Notebook: substitutions in a helical minibinder against a glutamyl-tRNA reductase dimerisation domain

The target was the glutamyl-tRNA reductase dimerisation domain-containing protein from Candidatus Altarchaeales, and the binder was a 91-residue minibinder. All structures and binding outcomes here were computed from models, and none has been tested by experiment.

Target sequence: MNILNVLLGRKSIDNISMDELENEKIRLSVEEKNLLSKKDKIIEVVEKLLQEDAKAISEMEKGVIKRKLKEKDNEMRDRKIKLEEISQKILVVDGFIRIKKEEKKLKEKGLWQVISKMSMRELEETIVKREIKDDERKEMLKNILSMVDERY
Starting design: MKKKKKKKKRIRRFLRIITKIAKKNLSPESSELIESFAKIVEKFADSDETDEDEIEELQRMIKELEESSSDGNSNDMAIIMRAIRILLWLL

A model of the two together, with the target as the first chain:
Amino acid sequence: MNILNVLLGRKSIDNISMDELENEKIRLSVEEKNLLSKKDKIIEVVEKLLQEDAKAISEMEKGVIKRKLKEKDNEMRDRKIKLEEISQKILVVDGFIRIKKEEKKLKEKGLWQVISKMSMRELEETIVKREIKDDERKEMLKNILSMVDERY
Amino acid sequence: MKKKKKKKKRIRRFLRIITKIAKKNLSPESSELIESFAKIVEKFADSDETDEDEIEELQRMIKELEESSSDGNSNDMAIIMRAIRILLWLL
């Protein structure tokens, strides 16, 4: 998938097929599921480390446990950051899918040319930063159309 | 629904372990602090409407306290605070 190329302005939304968008959504969903896996295993590791701390006598042993817990904390933080990034990418891909589904209507109104030339950052900001549900994405597309109409 | 109930039971078991270790290894003042954090985490685990901003604030507080305790305090305090912080990531 070349969504990065679209975000960098290398391809317009007009050059991305619906199949490419759907495949990217599947890929991102699989990555999200993989990052969500093994929550219970991490809890088990932390429980074991706490029990080891309760049995440990030396501060050297406790120092090792402290370092292992720091590594797990960093792993969970990194995982949460990656999950947030994937969630945002899924929202953008869903927004592009919505725009593509409305493409026929937009072409009939003569507005597709303007929307397909809009900065992908402008579209991303509309889709992602508003934390938009499906109905609100549709309303935001209507707002974009209204701004284009007012130009003329 | 059933996975959330299993998760809540695991979190409560985890918090009981933390509280027990704190009473054994920490001063009464530190143990009371750990118990207060444990009660807050349990409340978040029981709630269906957890505010992400409140969790992030608690994460910042725990990190600051852990860093303060690690500069000359017992490793037990830092270990327990880090464990609570990891549990919050899983909420």
């Amino acid at each position: 998938m070349n969504i990065l190329n679209v975000l960098l302005g290398r391809k317009s939304i007009d050059n991305i097929s619906m199949d490419e968008l759907e495949n990217e959504k599947i890929r991102l969903s699989v990555e999200e599921k993989n990052l969500l896996s093994k929550k219970d295993k991490i809890i088990e590791v932390v429980e074991k480390l706490l029990q080891e701390d309760a049995k440990a006598i030396s501060e050297m042993e406790k120092g090792v446990i402290k370092r292992k817990l720091k590594e797990k904390d960093n792993e969970m933080r990194d995982r949460k950051i990656k999950l947030e990034e994937i969630s945002q990418k899924i929202l953008v891909v869903d927004g592009f899918i919505r725009i593509k589904k409305e493409e026929k209507k937009l072409k009939e109104k003569g507005l597709w040319q303007v929307i397909s030339k809009m900065s992908m950052r402008e579209l991303e900001e509309t889709i992602v930063k508003r934390e938009i549900k499906d109905d609100e994405r549709k309303e935001m597309l209507k707002n974009i159309l209204s701004m284009v109409d007012e130009r003329y | 629904m059933k996975k959330k109930k299993k998760k809540k039971k695991r979190i409560r078991r985890f918090l009981r372990i933390i509280t027990k270790i704190a009473k054994k290894n920490l001063s009464p003042e530190s143990s009371e602090l750990i118990e207060s954090f444990a009660k807050i985490v349990e409340k978040f685990a029981d709630s269906d409407e957890t505010d992400e901003d409140e969790i992030e604030e608690l994460q910042r507080m725990i990190k600051e306290l852990e860093e303060s305790s690690s500069d000359g305090n017992s490793n037990d305090m830092a270990i327990i605070m880090r464990a609570i912080r990891i549990l919050l990531w899983l909420l």

In the starting model, helices 1 and 4 of the binder lay against helices of the target. From helix 1, Phe14, Ile18 and Ile21 packed around target Leu50, while Arg10 formed salt bridges with target Glu44 and Glu47. From helix 4, Ile79 sat among target Asp53, Lys62, Ile65, Lys66 and Leu69. Further along that helix, Arg82 and Arg85 paired with target Asp73, Trp89 reached target Met76, Arg77 and Lys80, and Leu90 packed on target Lys39, Ile43 and Met76. Each candidate below was built from the best design so far and compared with it.

1. The first candidate carried Trp89→Asn, in helix 4. Trp89 had hydrogen-bonded to target Asp73 and packed on Met76, Arg77 and Lys80. The sequence containing Trp89→Asn was predicted to bound the target much more loosely, so the starting design was kept. The model gave no reliable placement for Asn89. Asn is polar but far smaller than Trp, and the loss of the broad aromatic surface probably mattered.

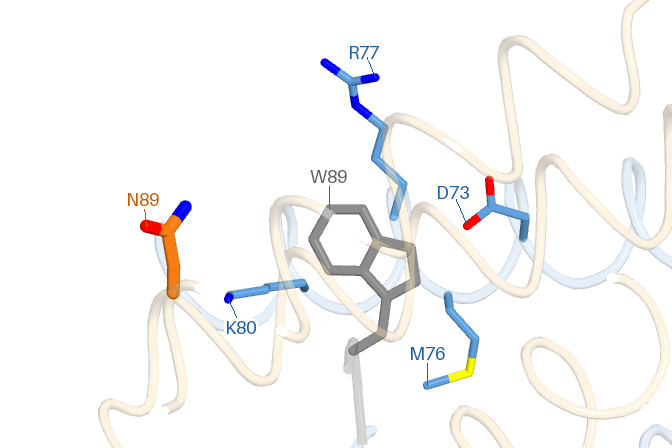
Trp89→Asn laid onto the earlier design's pose, with the old side chain in gray, the new one in orange and target Asp73, Met76, Arg77 and Lys80 in blue. The close-ups each come from a single predicted structure, whose polar contacts are dashed; only those that persist from model to model count as bonds in the text.

2. The next candidate carried Arg10→Leu, in helix 1. Arg10 had packed on target Ile43 and formed salt bridges with Glu44 and Glu47. Taken on its own, Arg10→Leu was predicted to disfavor binding strongly, and it was not carried forward. Leu10 had no dependable modeled position. Leu cannot pair with the acidic residues, which likely explains much of the loss.

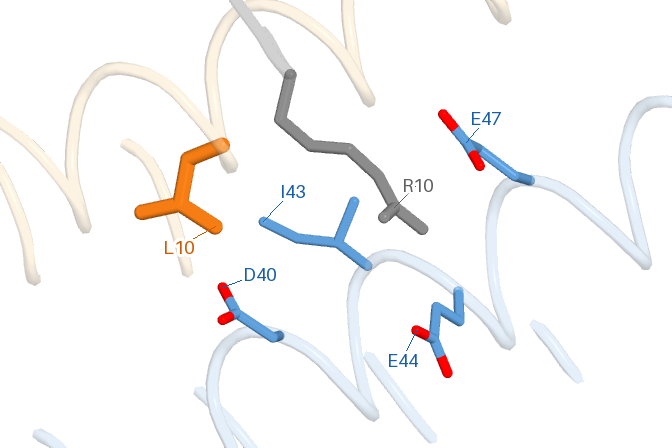
Arg10→Leu laid onto the earlier design's pose, near target Asp40, Ile43, Glu44 and Glu47.

3. This candidate carried Ile79→Lys, in helix 4. Ile79 had packed on target Asp53, Lys62, Ile65, Lys66 and Leu69. Mutation: Ile79→Lys | predicted binding call: much weakened relative to the running best, which stayed as it was. The model could not place Lys79 with confidence. A positive charge beside target Lys62 and Lys66 was probably unwelcome, despite Asp53 nearby.

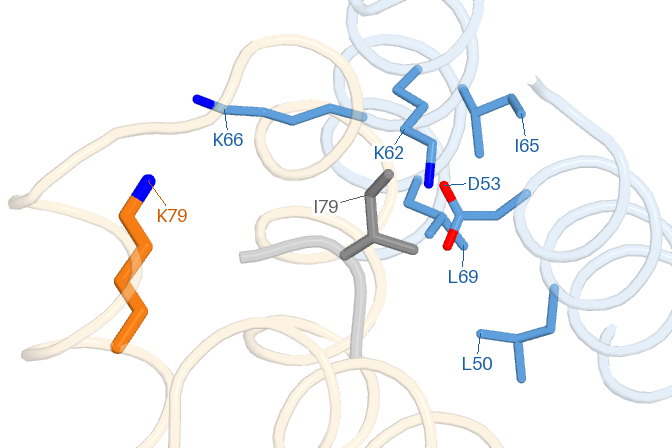
Ile79→Lys laid onto the earlier design's pose, near target Leu50, Asp53, Lys62, Ile65, Lys66 and Leu69.

4. The same position was substituted again, this time Ile79→Met, which replaced the same set of packing contacts with those of a longer, unbranched nonpolar chain. The sequence containing Ile79→Met was predicted to bind the target more loosely, and the starting design remained the best. Met79 still packed on target Asp53, Ile65 and Leu69 but no longer on Lys62 or Lys66. The change of shape may have cost some of the fit even though the nonpolar character was preserved.

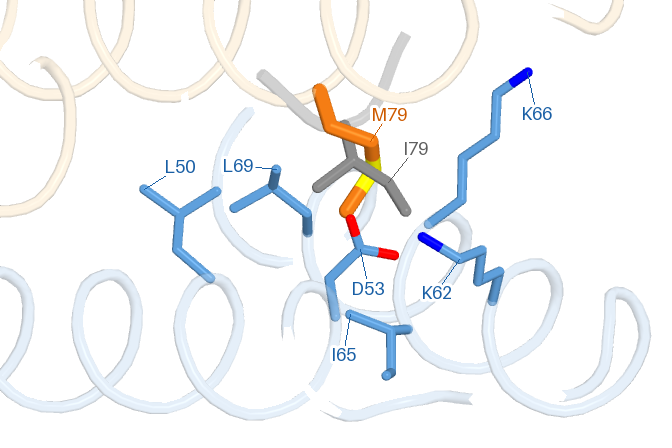
Ile79→Met beside target Leu50, Asp53, Lys62, Ile65, Lys66 and Leu69.

5. This candidate carried Arg82→Ser, in helix 4. Arg82 had packed on target Leu69 and Lys70 and formed a salt bridge with Asp73. Taken on its own, Arg82→Ser was predicted to favor binding, and it was carried forward as the new best design so far. Ser82 kept only the packing on Leu69. The contacts alone do not explain a gain that came with a lost salt bridge; relief from the like charge of target Lys70 is one possibility.

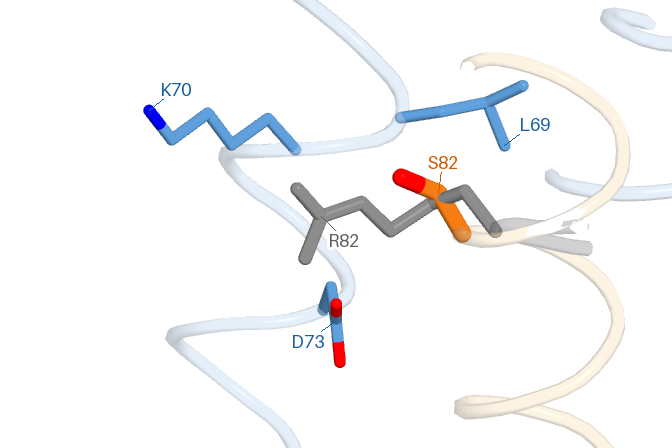
Arg82→Ser beside target Leu69, Lys70 and Asp73.

6. Two substitutions in helix 1 came together, Phe14→Lys and Ile21→Lys. Phe14 had packed on target Val46, Glu47 and Leu50, and Ile21 on Leu50 and Ala54. Mutation: Phe14→Lys with Ile21→Lys | predicted binding call: much weakened relative to the running best, so neither was kept. Neither lysine had a trustworthy placement. Charged side chains probably suit these nonpolar contacts poorly, but the pair does not show which change cost more.

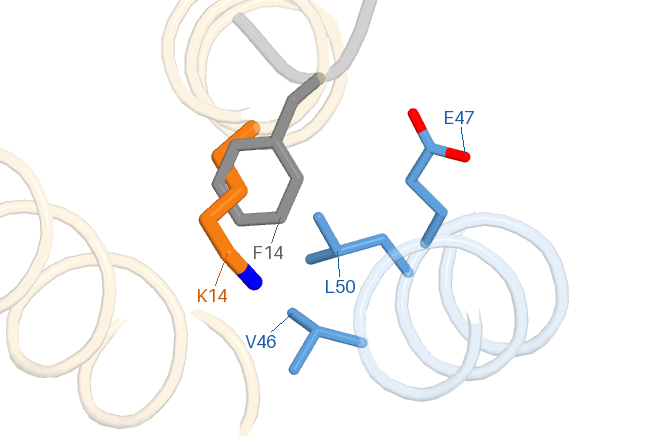
Phe14→Lys laid onto the earlier design's pose, near target Val46, Glu47 and Leu50.

7. This candidate returned to helix 4 with Ile79→Tyr, again replacing the side chain that packed on target Asp53, Lys62, Ile65, Lys66 and Leu69. The sequence containing Ile79→Tyr was predicted to bind the target much more loosely, and it was dropped. Tyr79 packed on Asp53, Ile65 and Lys66, but the binder shifted. Binder Asn75 lost its hydrogen bonds to the backbone of target Glu59 and to Lys66, along with its packing on Lys62. The larger aromatic ring was probably too bulky for this site.

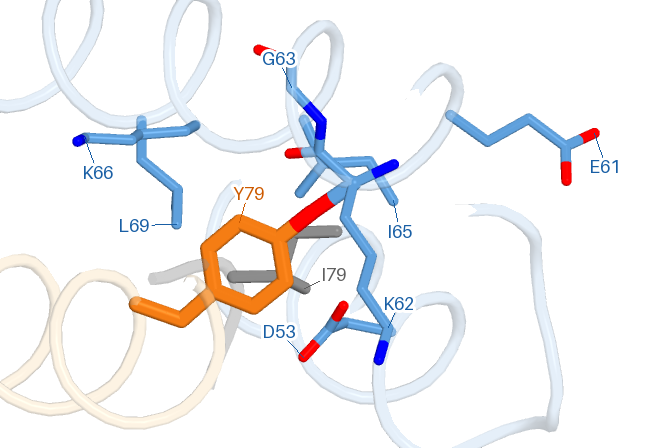
Ile79→Tyr with target Asp53, Glu61, Lys62, Gly63, Ile65, Lys66 and Leu69.

8. Phe14→Arg in helix 1 was paired with Ala83→Trp in helix 4. Phe14 had packed on target Val46, Glu47 and Leu50, and the small Ala83 had also packed on Leu50. Taken together, Phe14→Arg and Ala83→Trp were predicted to disfavor binding strongly, and neither was carried forward. The model settled on no convincing position for either new residue. A charge in place of the ring and a large ring in place of a methyl group could each have disrupted the packing; their shares cannot be separated.

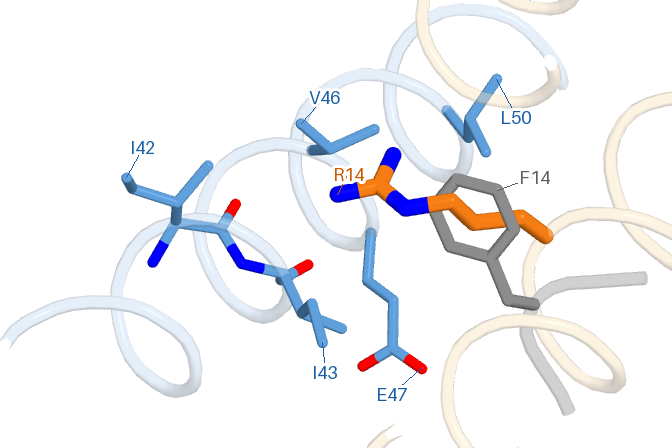
Phe14→Arg laid onto the earlier design's pose, near target Ile42, Ile43, Val46, Glu47 and Leu50.

9. This candidate carried Arg85→Phe, in helix 4. In the best design so far, Arg85 formed a salt bridge with target Asp73. Mutation: Arg85→Phe | predicted binding call: much weakened relative to the running best, which was retained. Phe85 packed instead on target Val148 and Arg151, far along the chain from Asp73. Binder Phe44 and Ser47 gained backbone hydrogen bonds to target Arg137, and Thr50 packed on Met140, while the Arg10 salt bridge with Glu47 and the Asn75 hydrogen bond to Lys66 were lost. Losing the charge opposite Asp73 may have helped unseat the original arrangement.

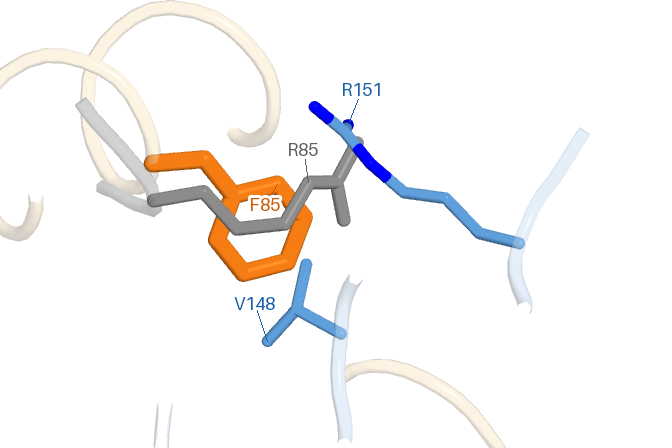
Arg85→Phe in the new pose with the old binder laid onto it, near target Val148 and Arg151.

10. Ile18→His in helix 1 came with Leu90→Tyr in helix 4. Ile18 had packed on target Leu50, and Leu90 on Lys39 and Ile43. The sequence containing Ile18→His and Leu90→Tyr was predicted to bind the target more tightly, and both substitutions joined Arg82→Ser in the new best design so far. His18 still packed on Leu50. Tyr90 packed on Lys39, Asp40, Ile43 and Met76, hydrogen-bonded to Asp40, and made a backbone hydrogen bond to Lys39. Elsewhere, binder Arg10 gained packing on Asp40 but lost its salt bridge with Glu47, Ile17 packed on Glu47, and Asn25 hydrogen-bonded to target Asp53. The added contacts of the polar aromatic Tyr90 offer a likely reason, though the two substitutions were never separated.

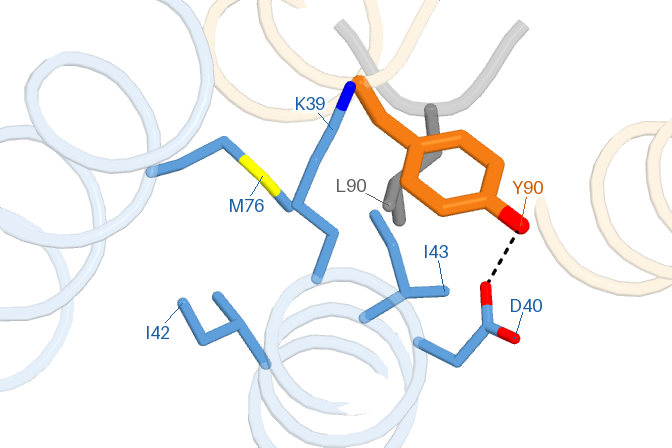
Leu90→Tyr beside target Lys39, Asp40, Ile42, Ile43 and Met76.

11. This candidate carried Arg10→Ala, in helix 1. Arg10 now packed on target Asp40 and Ile43 and formed salt bridges with Asp40 and Glu44. Taken on its own, Arg10→Ala was predicted to disfavor binding strongly, and it was set aside. Ala10 made only marginal contact with Glu47. Ile17 lost its packing on Glu47, Ile21 its packing on Leu50, and Lys24 its hydrogen bond to the backbone of target Ala54. Ala has neither the charge nor the reach to replace Arg here, a plausible cause of the loss.

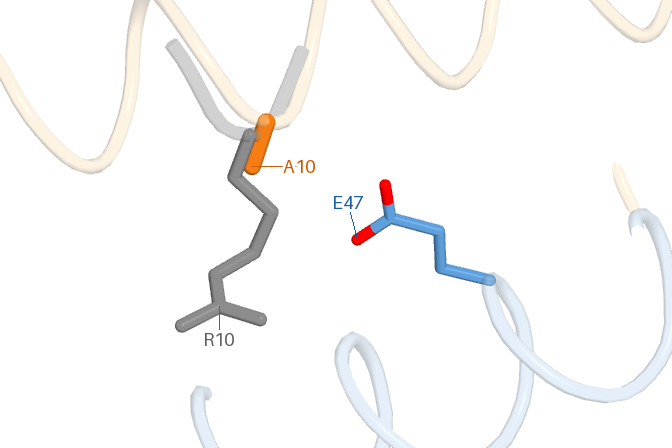
Arg10→Ala in the new pose with the old binder laid onto it, near target Glu47.

12. This candidate carried Trp89→Gly, in helix 4, removing the side chain that hydrogen-bonded to target Asp73 and packed on Met76, Arg77 and Lys80. Mutation: Trp89→Gly | predicted binding call: much weakened relative to the running best, which stood. Gly89 came only faintly near target Lys39 and Met76. Binder Glu56 gained a salt bridge with Lys80, but Arg10, Phe14 and Ile17 lost packing on Asp40, Ile43 and Glu47 respectively. With no side chain, Gly probably left the Trp surface unreplaced.

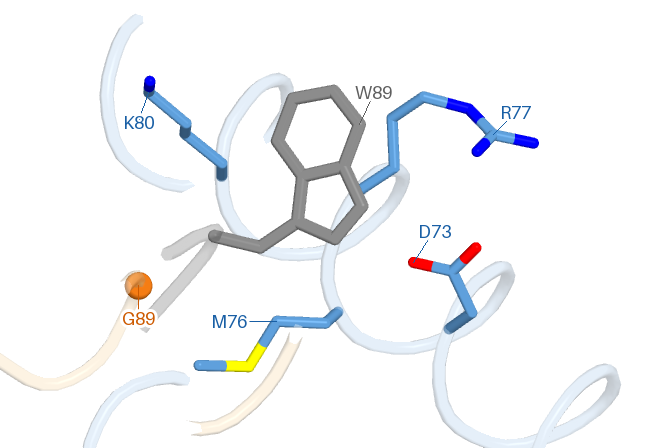
Trp89→Gly beside target Asp73, Met76, Arg77 and Lys80.

13. Arg10→Ala was combined with Ile17→Tyr, both in helix 1. Arg10 had the contacts with target Asp40, Ile43 and Glu44 described above, and Ile17 packed on Glu47. The sequence containing Arg10→Ala and Ile17→Tyr was predicted to bind the target much more loosely, so neither was kept. Ala10 only grazed Glu47, and Tyr17 only grazed Leu50. Phe14 lost packing on Ile43 and Ile21 on Leu50, while binder Lys7 no longer sat near the like charge of Lys39. Loss of the Arg10 charge probably contributed, since that substitution alone had fared badly; the effect of Tyr17 stayed unresolved.

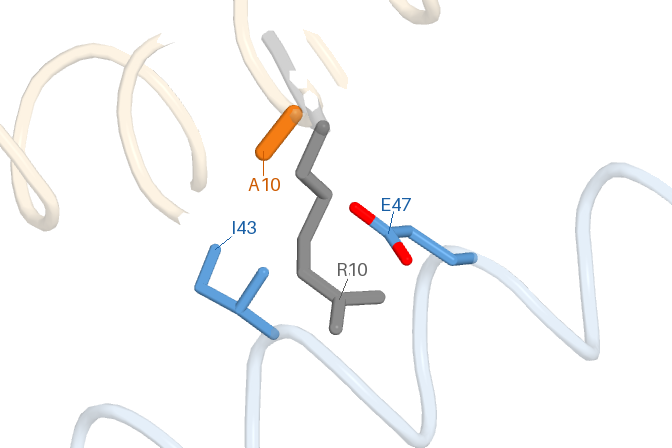
Arg10→Ala in the new pose with the old binder laid onto it, near target Ile43 and Glu47.

14. Lys3→Arg in helix 1 was paired with Trp89→Asn in helix 4. Lys3 had no steady contact with the target, whereas Trp89 held its bond to Asp73 and its packing on Met76, Arg77 and Lys80. Taken together, Lys3→Arg and Trp89→Asn were predicted to disfavor binding strongly, and the best design so far was unchanged. Neither new side chain was placed reliably. The loss of the Trp ring is the likelier cause, given the earlier result for Asn89 alone.

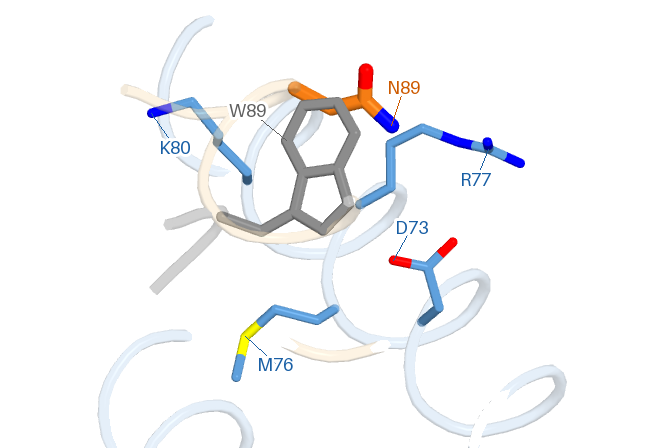
Trp89→Asn, from the pair with Lys3→Arg, laid onto the earlier design's pose near target Asp73, Met76, Arg77 and Lys80.

15. Asp53→Ala and Gln59→Arg, both in the binder's helix 3, were made together. Neither original residue had a steady contact with the target. Mutation: Asp53→Ala with Gln59→Arg | predicted binding call: about unchanged relative to the running best, and neither was carried forward. The new residues also stayed clear of the target, which fits the small effect. The one recorded change was lost packing between binder Ile21 and target Ala54.

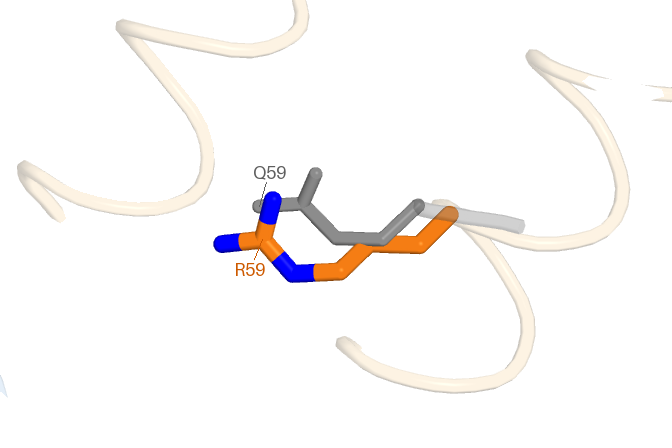
Gln59→Arg in the binder, with no target residue close enough to be drawn.

16. Ile17→Tyr in helix 1 was joined with Trp89→Asn in helix 4. Ile17 had packed on target Glu47, and Trp89 had bonded to Asp73 and packed on Met76, Arg77 and Lys80. The sequence containing Ile17→Tyr and Trp89→Asn was predicted to bind the target much more loosely, and both were dropped. The model supported no firm position for Tyr17 or Asn89. Loss of the Trp surface probably contributed, but the part played by Tyr17 cannot be read from this pair.

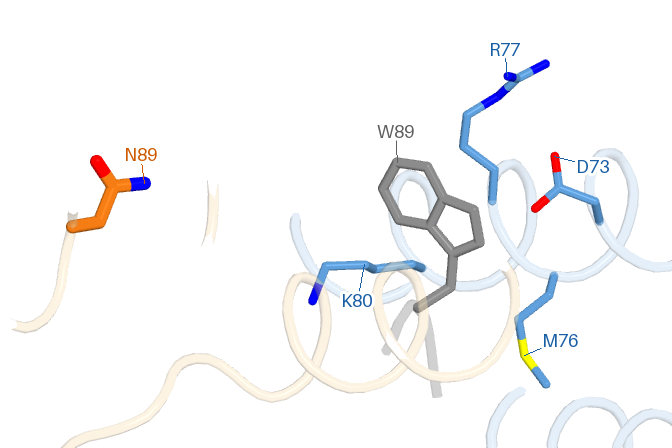
Trp89→Asn, from the pair with Ile17→Tyr, laid onto the earlier design's pose near target Asp73, Met76, Arg77 and Lys80.

17. Lys7→Met in helix 1 was combined with Ile80→Val in helix 4. Lys7 had sat near the like charge of target Lys39, and Ile80 had only a slight contact with Leu50. Taken together, Lys7→Met and Ile80→Val were predicted to disfavor binding strongly, and neither was kept. Neither new residue held a steady target contact. Arg10 regained its salt bridge with Glu47 but lost its packing and salt bridge with Asp40, and Phe14 lost packing on Ile43. Removing a like charge might have been expected to help, so the contacts do not readily explain the size of the loss.

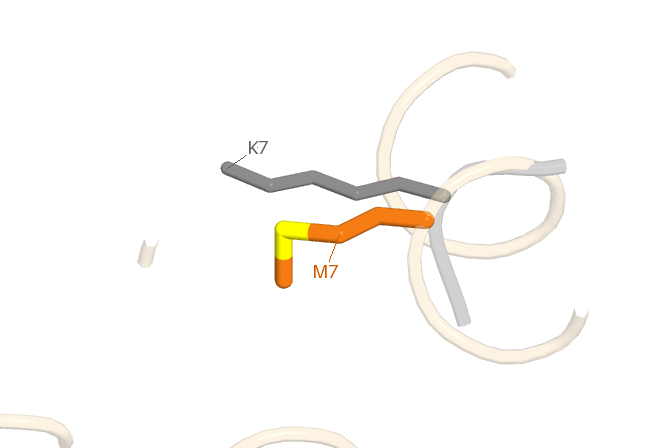
Lys7→Met in the new pose with the old binder laid onto it, with no target residue close enough to be drawn.

The overall best design therefore carried Arg82→Ser, Ile18→His and Leu90→Tyr, and was predicted to bind far better than the starting design.

Final design: MKKKKKKKKRIRRFLRIHTKIAKKNLSPESSELIESFAKIVEKFADSDETDEDEIEELQRMIKELEESSSDGNSNDMAIIMSAIRILLWYL

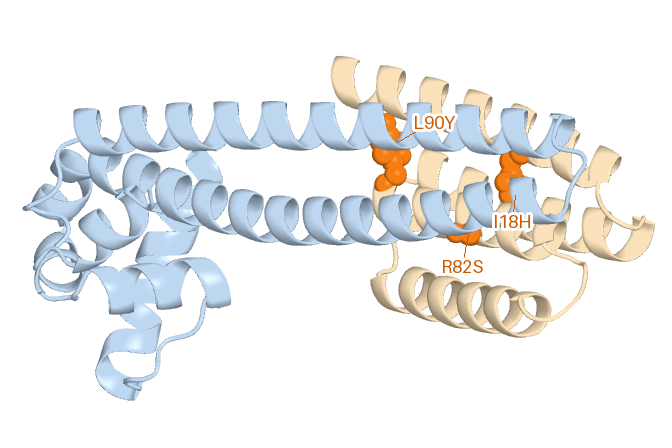
The whole final complex, with the target in pale blue, the binder in pale orange and the side chains that differ from the start as orange spheres.

For this target, the predictions favored a binder that uses two helices and matches each patch by chemistry. On helix 1, position 10 favored Arg, facing the acidic target residues Asp40, Glu44 and Glu47; Leu and Ala both fared much worse. Phe14 and Ile21 supplied nonpolar packing around Leu50, and charged replacements are best avoided there, although they were tried only in combinations.

On helix 4, position 79 favored Ile: Met was worse, and Lys and Tyr much worse, which points to a compact nonpolar side chain. Position 85 favored Arg opposite Asp73, while position 82 did better with small Ser than with a second Arg. Position 89 called for the broad aromatic surface of Trp over Met76, Arg77 and Lys80, and neither Asn nor Gly replaced it. Tyr at position 90 looked promising for its contacts with Lys39 and Asp40, but its gain came together with His18, so the credit remains shared. Changes at binder positions 53 and 59, away from the target, made little predicted difference.